Mutations in an antibody Fv designed against a molybdopterin synthase subunit

The target was the molybdopterin synthase sulfur carrier subunit from Gammaproteobacteria: MALVCFNASLEKHAGCANLTVAAQNYRALLEELTQRLPQLTQEVLTPLALVIDGEIVQEPFLADFSADAELHFIEKIAAG

The starting Fv was: VH: EVQLVQSGAEVKKPGSSVKVSCKASGGTLFKLAVSWVRQAPGQGLEWMGVIRPIVGETNYAQKFQGRVTITADESTSTAYMELSSLRSEDTAVYYCARPKEFSRLYTFDYWGQGTLVTVSS VL: NFMLTQPHSVSESPGKTVTISCTRSSGSISRRFLQWYQQRPGSAPTTVIYEGDKRPSGVPDRFSGSIDSSSNSASLTISGLKTEDEADYYCQSYDRSLRQFVFGGGTKLTVL

The site included the target's hydrophobic Leu3, Cys5, Val51 and Ile56, the Asp53–Glu55 loop, and Asp68, Glu70 and His72. Binder residues carry H: or L: for the heavy or light chain, target residues have no prefix, and numbering is sequential along each chain. Nothing was measured in a lab; all structures and outcomes were computed. Each mutant was made from, and compared with, the best design so far, called the reference.

L:Arg96Met replaced a CDR-L3 arginine that hydrogen-bonded to the Met1 backbone and formed a salt bridge with Asp68. The mutant's predicted engagement with the target faded. It could not be placed reliably, so there were no contacts to examine, but flexible methionine may have offered too little in exchange for the polar bonds.

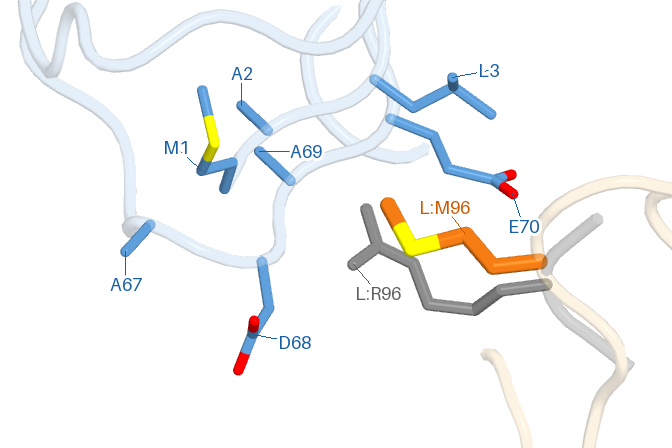
L:Arg96Met near Met1, Leu3 and Asp68, with the old side chain gray, the new one orange and target residues blue. Each close-up shows one of several predicted models, with close polar atoms joined by dashes; a bond that most other predictions lack is treated as absent in the text.

H:Glu101Lys reversed the charge of a CDR-H3 residue that had no consistent contact with the target. Binding-wise, the mutant was predicted to be improved, and it became the reference. The lysine made no lasting contact either. Contacts did not explain the gain, though a more positive loop might suit this acidic site from a distance.

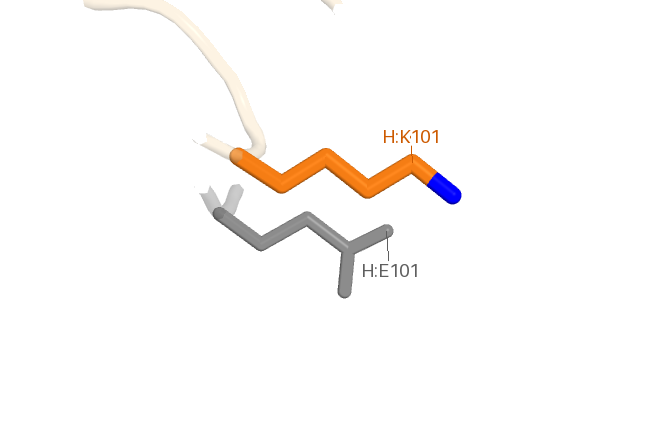
H:Glu101Lys, with no target residue near enough to draw.

L:Arg96Ala cut back the arginine, which in this reference bonded to the Met1 backbone. Compared with the reference, it produced much looser predicted binding. No dependable pose emerged, and a methyl group was probably too short to supply any replacement contact.

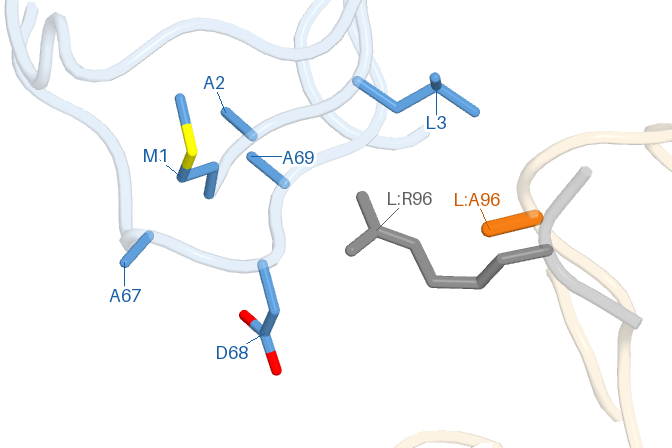
L:Arg96Ala beside Met1, Leu3 and Asp68.

H:Val55His changed a CDR-H2 valine that rested against Val51, His72 and Ile74. For the modelled complex, this was a strongly affinity-reducing change. The mutant's position on the target was uncertain, but a larger, more polar ring plausibly fitted this mostly hydrophobic patch poorly.

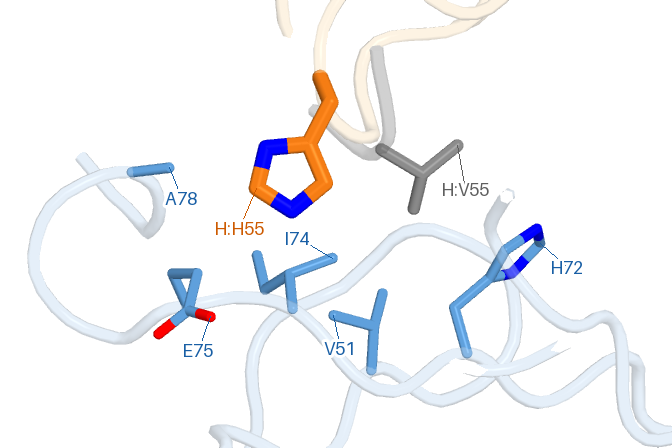
H:Val55His laid onto the reference pose, near Val51, His72 and Ile74.

H:Leu105Tyr replaced a CDR-H3 leucine that lay against Asp53. Predicted engagement intensified greatly, and the mutation joined H:Glu101Lys in the reference. The tyrosine covered both Asp53 and Gly54, and neighbouring H:Tyr106 gained packing against Asp53. A broad ring with a polar tip probably matched this polar loop better than leucine did.

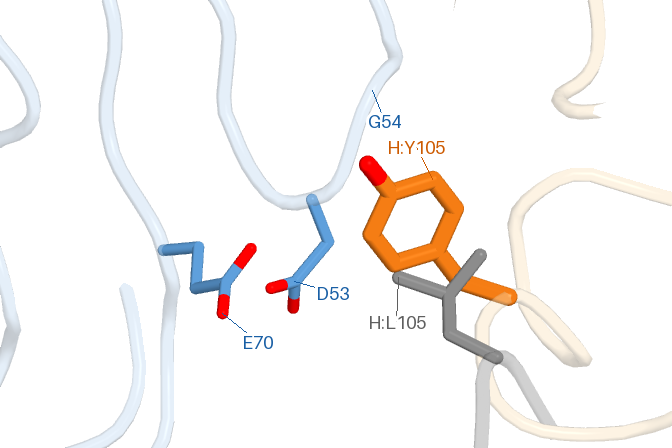
H:Leu105Tyr with Asp53, Gly54 and Glu70.

L:Arg99Lys altered a CDR-L3 arginine that touched Leu3 and Cys5, formed a salt bridge with Glu70 and hydrogen-bonded to His72. Computed binding was impaired. The lysine kept only the Cys5 contact, although H:Glu57 picked up His72 and L:Arg32 paired with Asp68. Since the charge was unchanged, arginine's reach and flat guanidinium group seemed to matter.

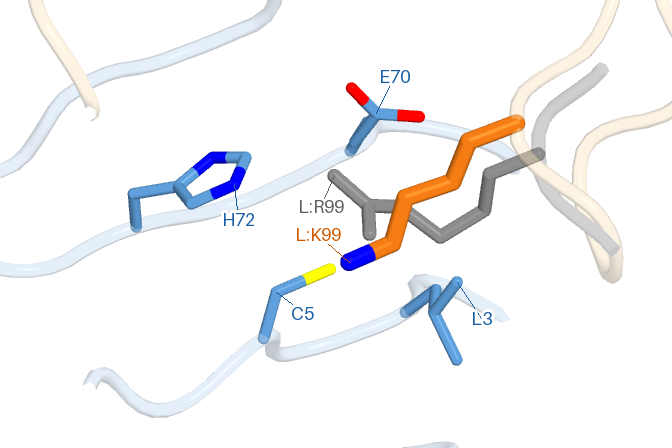
L:Arg99Lys among Leu3, Cys5, Glu70 and His72.

H:Phe102Asn exchanged a CDR-H3 ring lying over Gly54 and Glu55 for a small amide. It gave looser modelled binding than the reference. Asparagine touched the same residues, but H:Ile54 left Val51 and H:Tyr105 left Gly54, while polar contacts formed elsewhere. The wider ring may have helped seat the surrounding side chains.

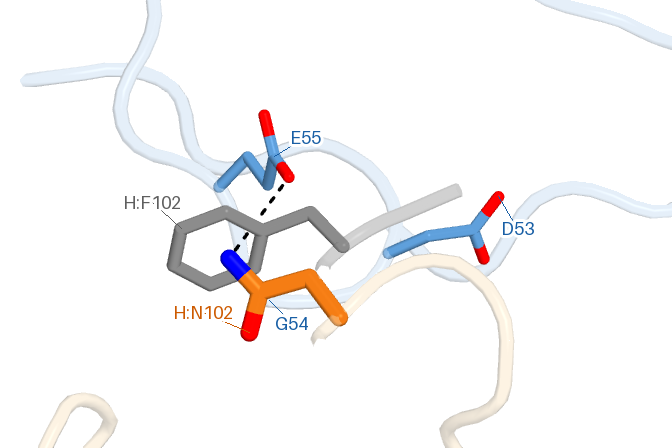
H:Phe102Asn next to Asp53, Gly54 and Glu55.

L:Arg96Tyr removed an arginine that now bonded to the backbones of Met1 and Ala67 and paired with Asp68. The change was predicted to reduce affinity sharply. No trustworthy placement was found, so it remained a guess that the rigid ring was too bulky here.

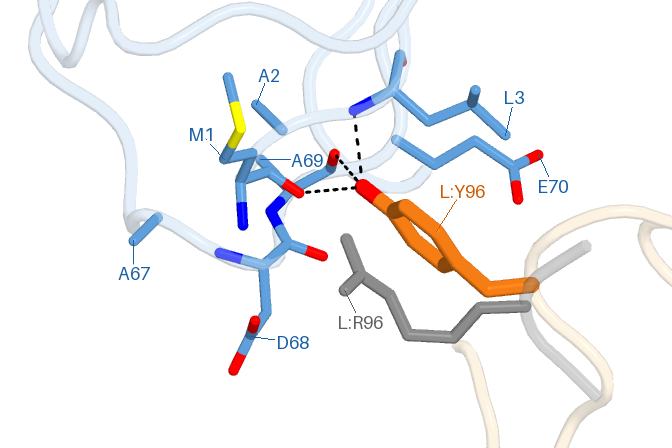
L:Arg96Tyr near Met1, Leu3, Ala67 and Asp68.

L:Arg96Val put a short, branched side chain in place of the same arginine, with its links to Met1, Ala67 and Asp68. Modelled engagement faded markedly. Valine only grazed Leu3 and Asp68; elsewhere H:Ile54 lost Val51 and H:Glu57 gained a bond to His72. Valine apparently lacked the reach to replace the lost bonds with good packing.

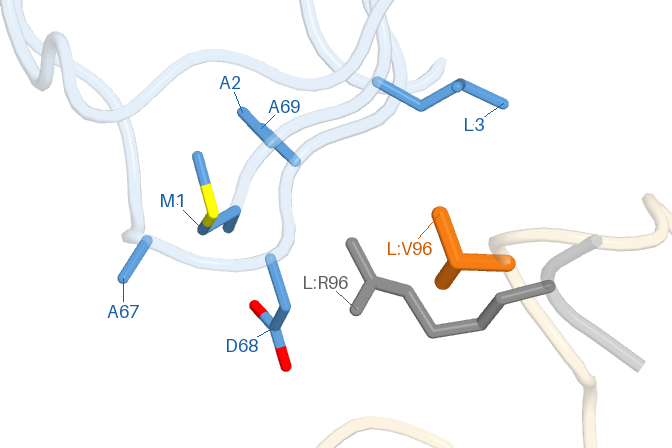
L:Arg96Val with Met1, Leu3, Ala67 and Asp68.

L:Tyr94Phe deleted the hydroxyl of a CDR-L3 tyrosine that hydrogen-bonded to Glu70. In terms of predicted binding, the mutant was impaired. The ring still met Glu70 but could not bond to it, and packing was lost between L:Arg99 and Glu70 and between H:Ile54 and Val51. The hydroxyl likely helped anchor the loop to the carboxylate.

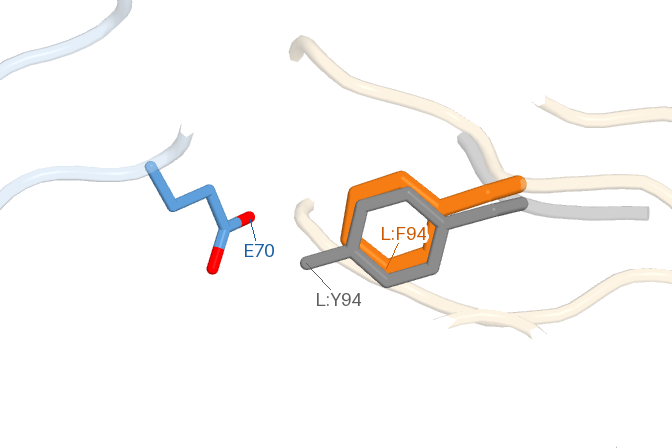
L:Tyr94Phe facing Glu70.

H:Tyr106Lys replaced a CDR-H3 tyrosine that leaned on Asp53 and hydrogen-bonded to it. Computed binding was about equivalent to that of the reference, and the mutation was not kept. The lysine merely brushed Asp68. H:Tyr105 traded Gly54 for Glu70 and the Asp68 backbone, H:Ile54 reached Gly54, and L:Arg32 lost its salt bridge to Asp53. These gains and losses may have cancelled out.

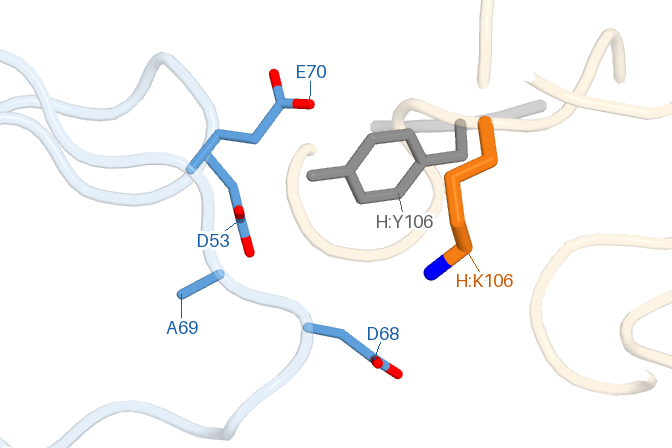
H:Tyr106Lys near Asp53, Asp68 and Glu70.

L:Arg96Ile substituted isoleucine for the arginine that held Met1, Ala67 and Asp68. In the predicted complex, this was an affinity-reducing change. Isoleucine packed against Leu3 and Glu70, and L:Arg32 paired with Asp68, but H:Glu57 came close to the like-charged Glu70. The new packing seemingly fell short of repaying the arginine's bonds.

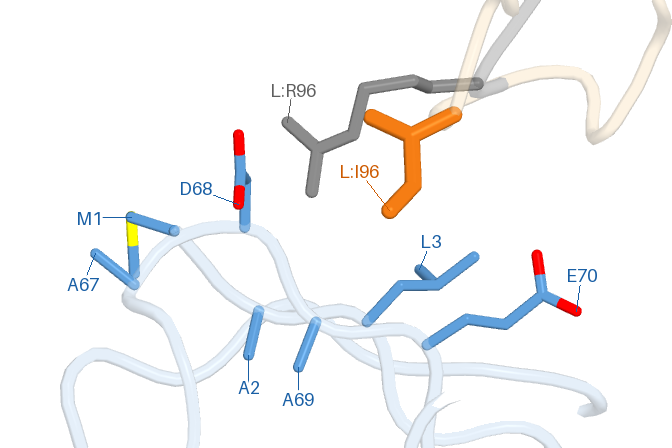
L:Arg96Ile beside Met1, Leu3, Asp68 and Glu70.

H:Ile54Ala shortened a CDR-H2 residue that sat against Val51 and Ile56. The mutant's engagement was predicted to weaken. Alanine retained only Ile56, which suggested that the larger side chain was useful for burying hydrophobic surface.

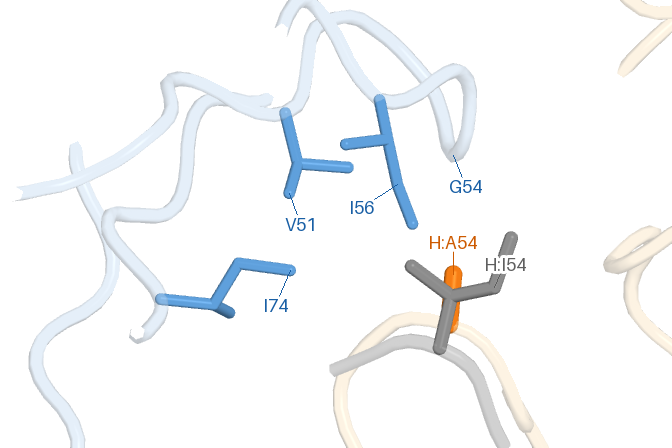
H:Ile54Ala with Val51, Gly54, Ile56 and Ile74.

H:Tyr105Arg placed a positive charge where the tyrosine covered Asp53 and Gly54. Binding-wise, the mutant was computed to be severely impaired. The arginine formed a salt bridge with Asp53 but missed Gly54, and both H:Tyr106 and L:Arg32 lost their hold on Asp53. It probably displaced the aspartate's existing partners, a cost that new contacts elsewhere did not offset.

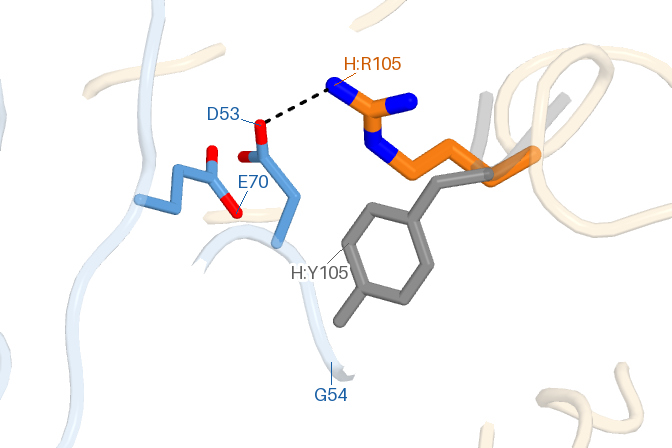
H:Tyr105Arg next to Asp53, Gly54 and Glu70.

L:Phe33Tyr added a hydroxyl to a CDR-L1 ring in contact with Asp68. Against the reference, it produced looser predicted binding. The tyrosine hardly met Asp68, and H:Tyr106 stopped packing against Asp53. There may have been no room for the hydroxyl without shifting nearby rings.

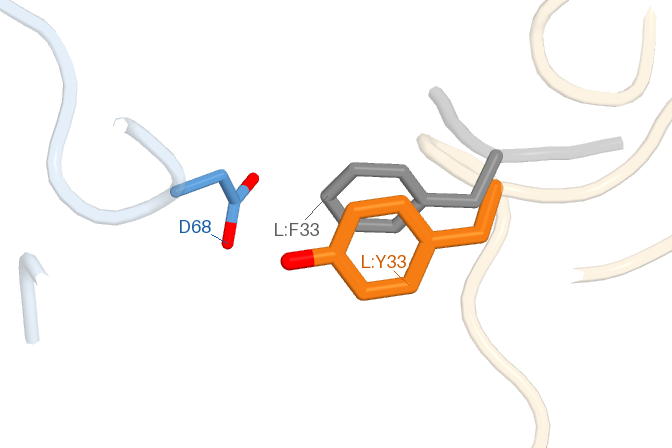
L:Phe33Tyr facing Asp68.

H:Tyr105Phe took the hydroxyl off the ring that rested on Asp53 and Gly54. This was computed to be an affinity-reducing change. Phenylalanine kept both contacts and H:Glu57 gained a bond to His72, so the contacts gave no clear cause. The hydroxyl might simply have suited the acidic surroundings better than a bare ring edge.

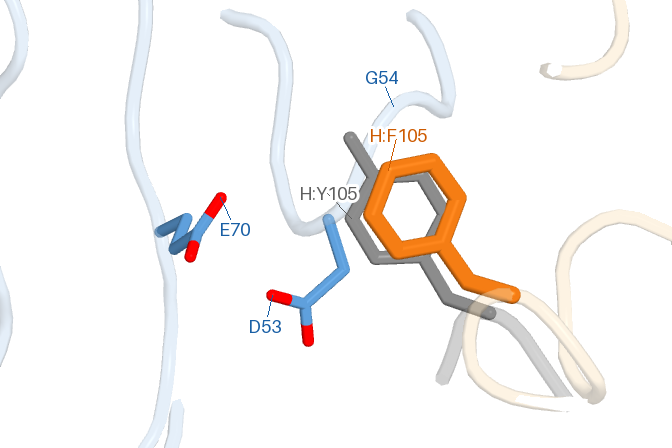
H:Tyr105Phe near Asp53, Gly54 and Glu70.

L:Arg96Leu exchanged the arginine bound to Met1, Ala67 and Asp68 for leucine. Predicted engagement intensified, and this mutant became the reference. Leucine packed against Leu3, Asp68 and Glu70. L:Arg32 swapped its packing with Asp68 for a salt bridge, H:Glu57 bonded to His72 while nearing Glu70, and H:Ile54 lost Val51. Isoleucine had produced the same salt bridge without a predicted benefit, so leucine's shape, which branches farther from the backbone, was the likelier advantage.

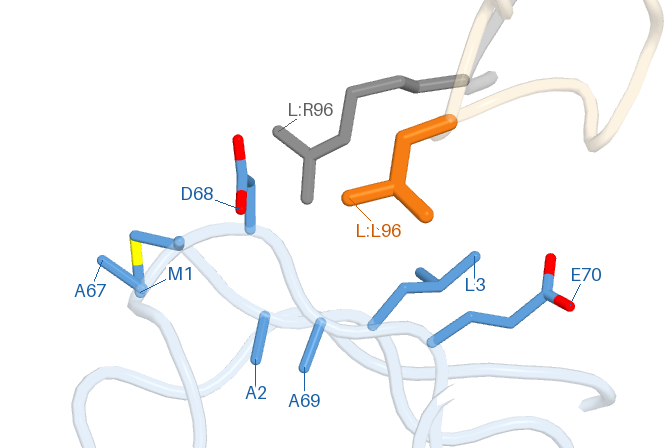
L:Arg96Leu among Met1, Leu3, Asp68 and Glu70.

H:Val55Asn put an amide in place of the valine touching Val51 and His72. Modelled binding was greatly impaired. The mutant settled into no reliable pose. As with histidine, the likely problem was a polar group on a patch that favoured a compact hydrophobic one.

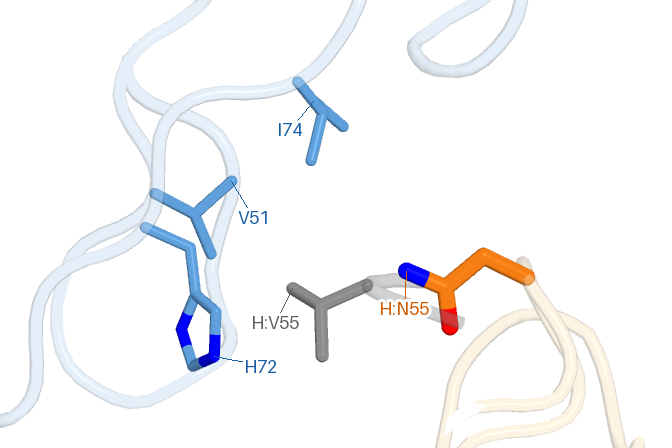
H:Val55Asn laid onto the reference pose, near Val51, His72 and Ile74.

The best design overall carried H:Glu101Lys, H:Leu105Tyr and L:Arg96Leu. Its interface was modelled with confidence, and its predicted binding was far better than that of the starting Fv.

Its sequence was: VH: EVQLVQSGAEVKKPGSSVKVSCKASGGTLFKLAVSWVRQAPGQGLEWMGVIRPIVGETNYAQKFQGRVTITADESTSTAYMELSSLRSEDTAVYYCARPKKFSRYYTFDYWGQGTLVTVSS VL: NFMLTQPHSVSESPGKTVTISCTRSSGSISRRFLQWYQQRPGSAPTTVIYEGDKRPSGVPDRFSGSIDSSSNSASLTISGLKTEDEADYYCQSYDLSLRQFVFGGGTKLTVL

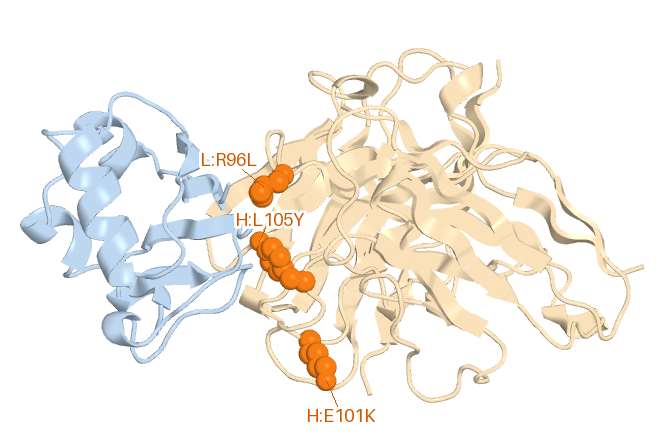
The whole final complex, with the target pale blue, the binder pale orange and the side chains that differ from the start as orange spheres.

At the acidic part of the site, the predictions favoured aromatic rings and well-placed hydrogen-bond donors. The largest gain came from H:Tyr105, which covered Asp53 and Gly54 and, in the final design, hydrogen-bonded to Glu70. L:Tyr94 also did better with its hydroxyl, whereas L:Phe33 did better without one, and H:Phe102 was preferred to a small amide over Gly54 and Glu55. Salt bridges in the final design came from L:Arg32, with Asp53 and Asp68, and H:Arg52, with Glu70, though neither arginine was mutated. Added positive charge depended on its location: it was predicted to help at H:101, outside the contact surface, to change little at H:106, and to cost heavily at H:105.

At the hydrophobic patches, the predictions favoured closely fitting side chains: H:Val55 against Val51 and His72, H:Ile54 against Ile56, the long L:Arg99 across Leu3 and Cys5, and L:Leu96 beside Leu3. Hydrophobicity alone was not enough at L:96, where methionine, alanine, tyrosine, valine and isoleucine all fared worse than arginine, though the first two were tried in earlier references. The predictions argued against polar residues at H:55, trimming H:Ile54 or L:Arg99, and adding a salt bridge to Asp53 at the expense of the partners it already had.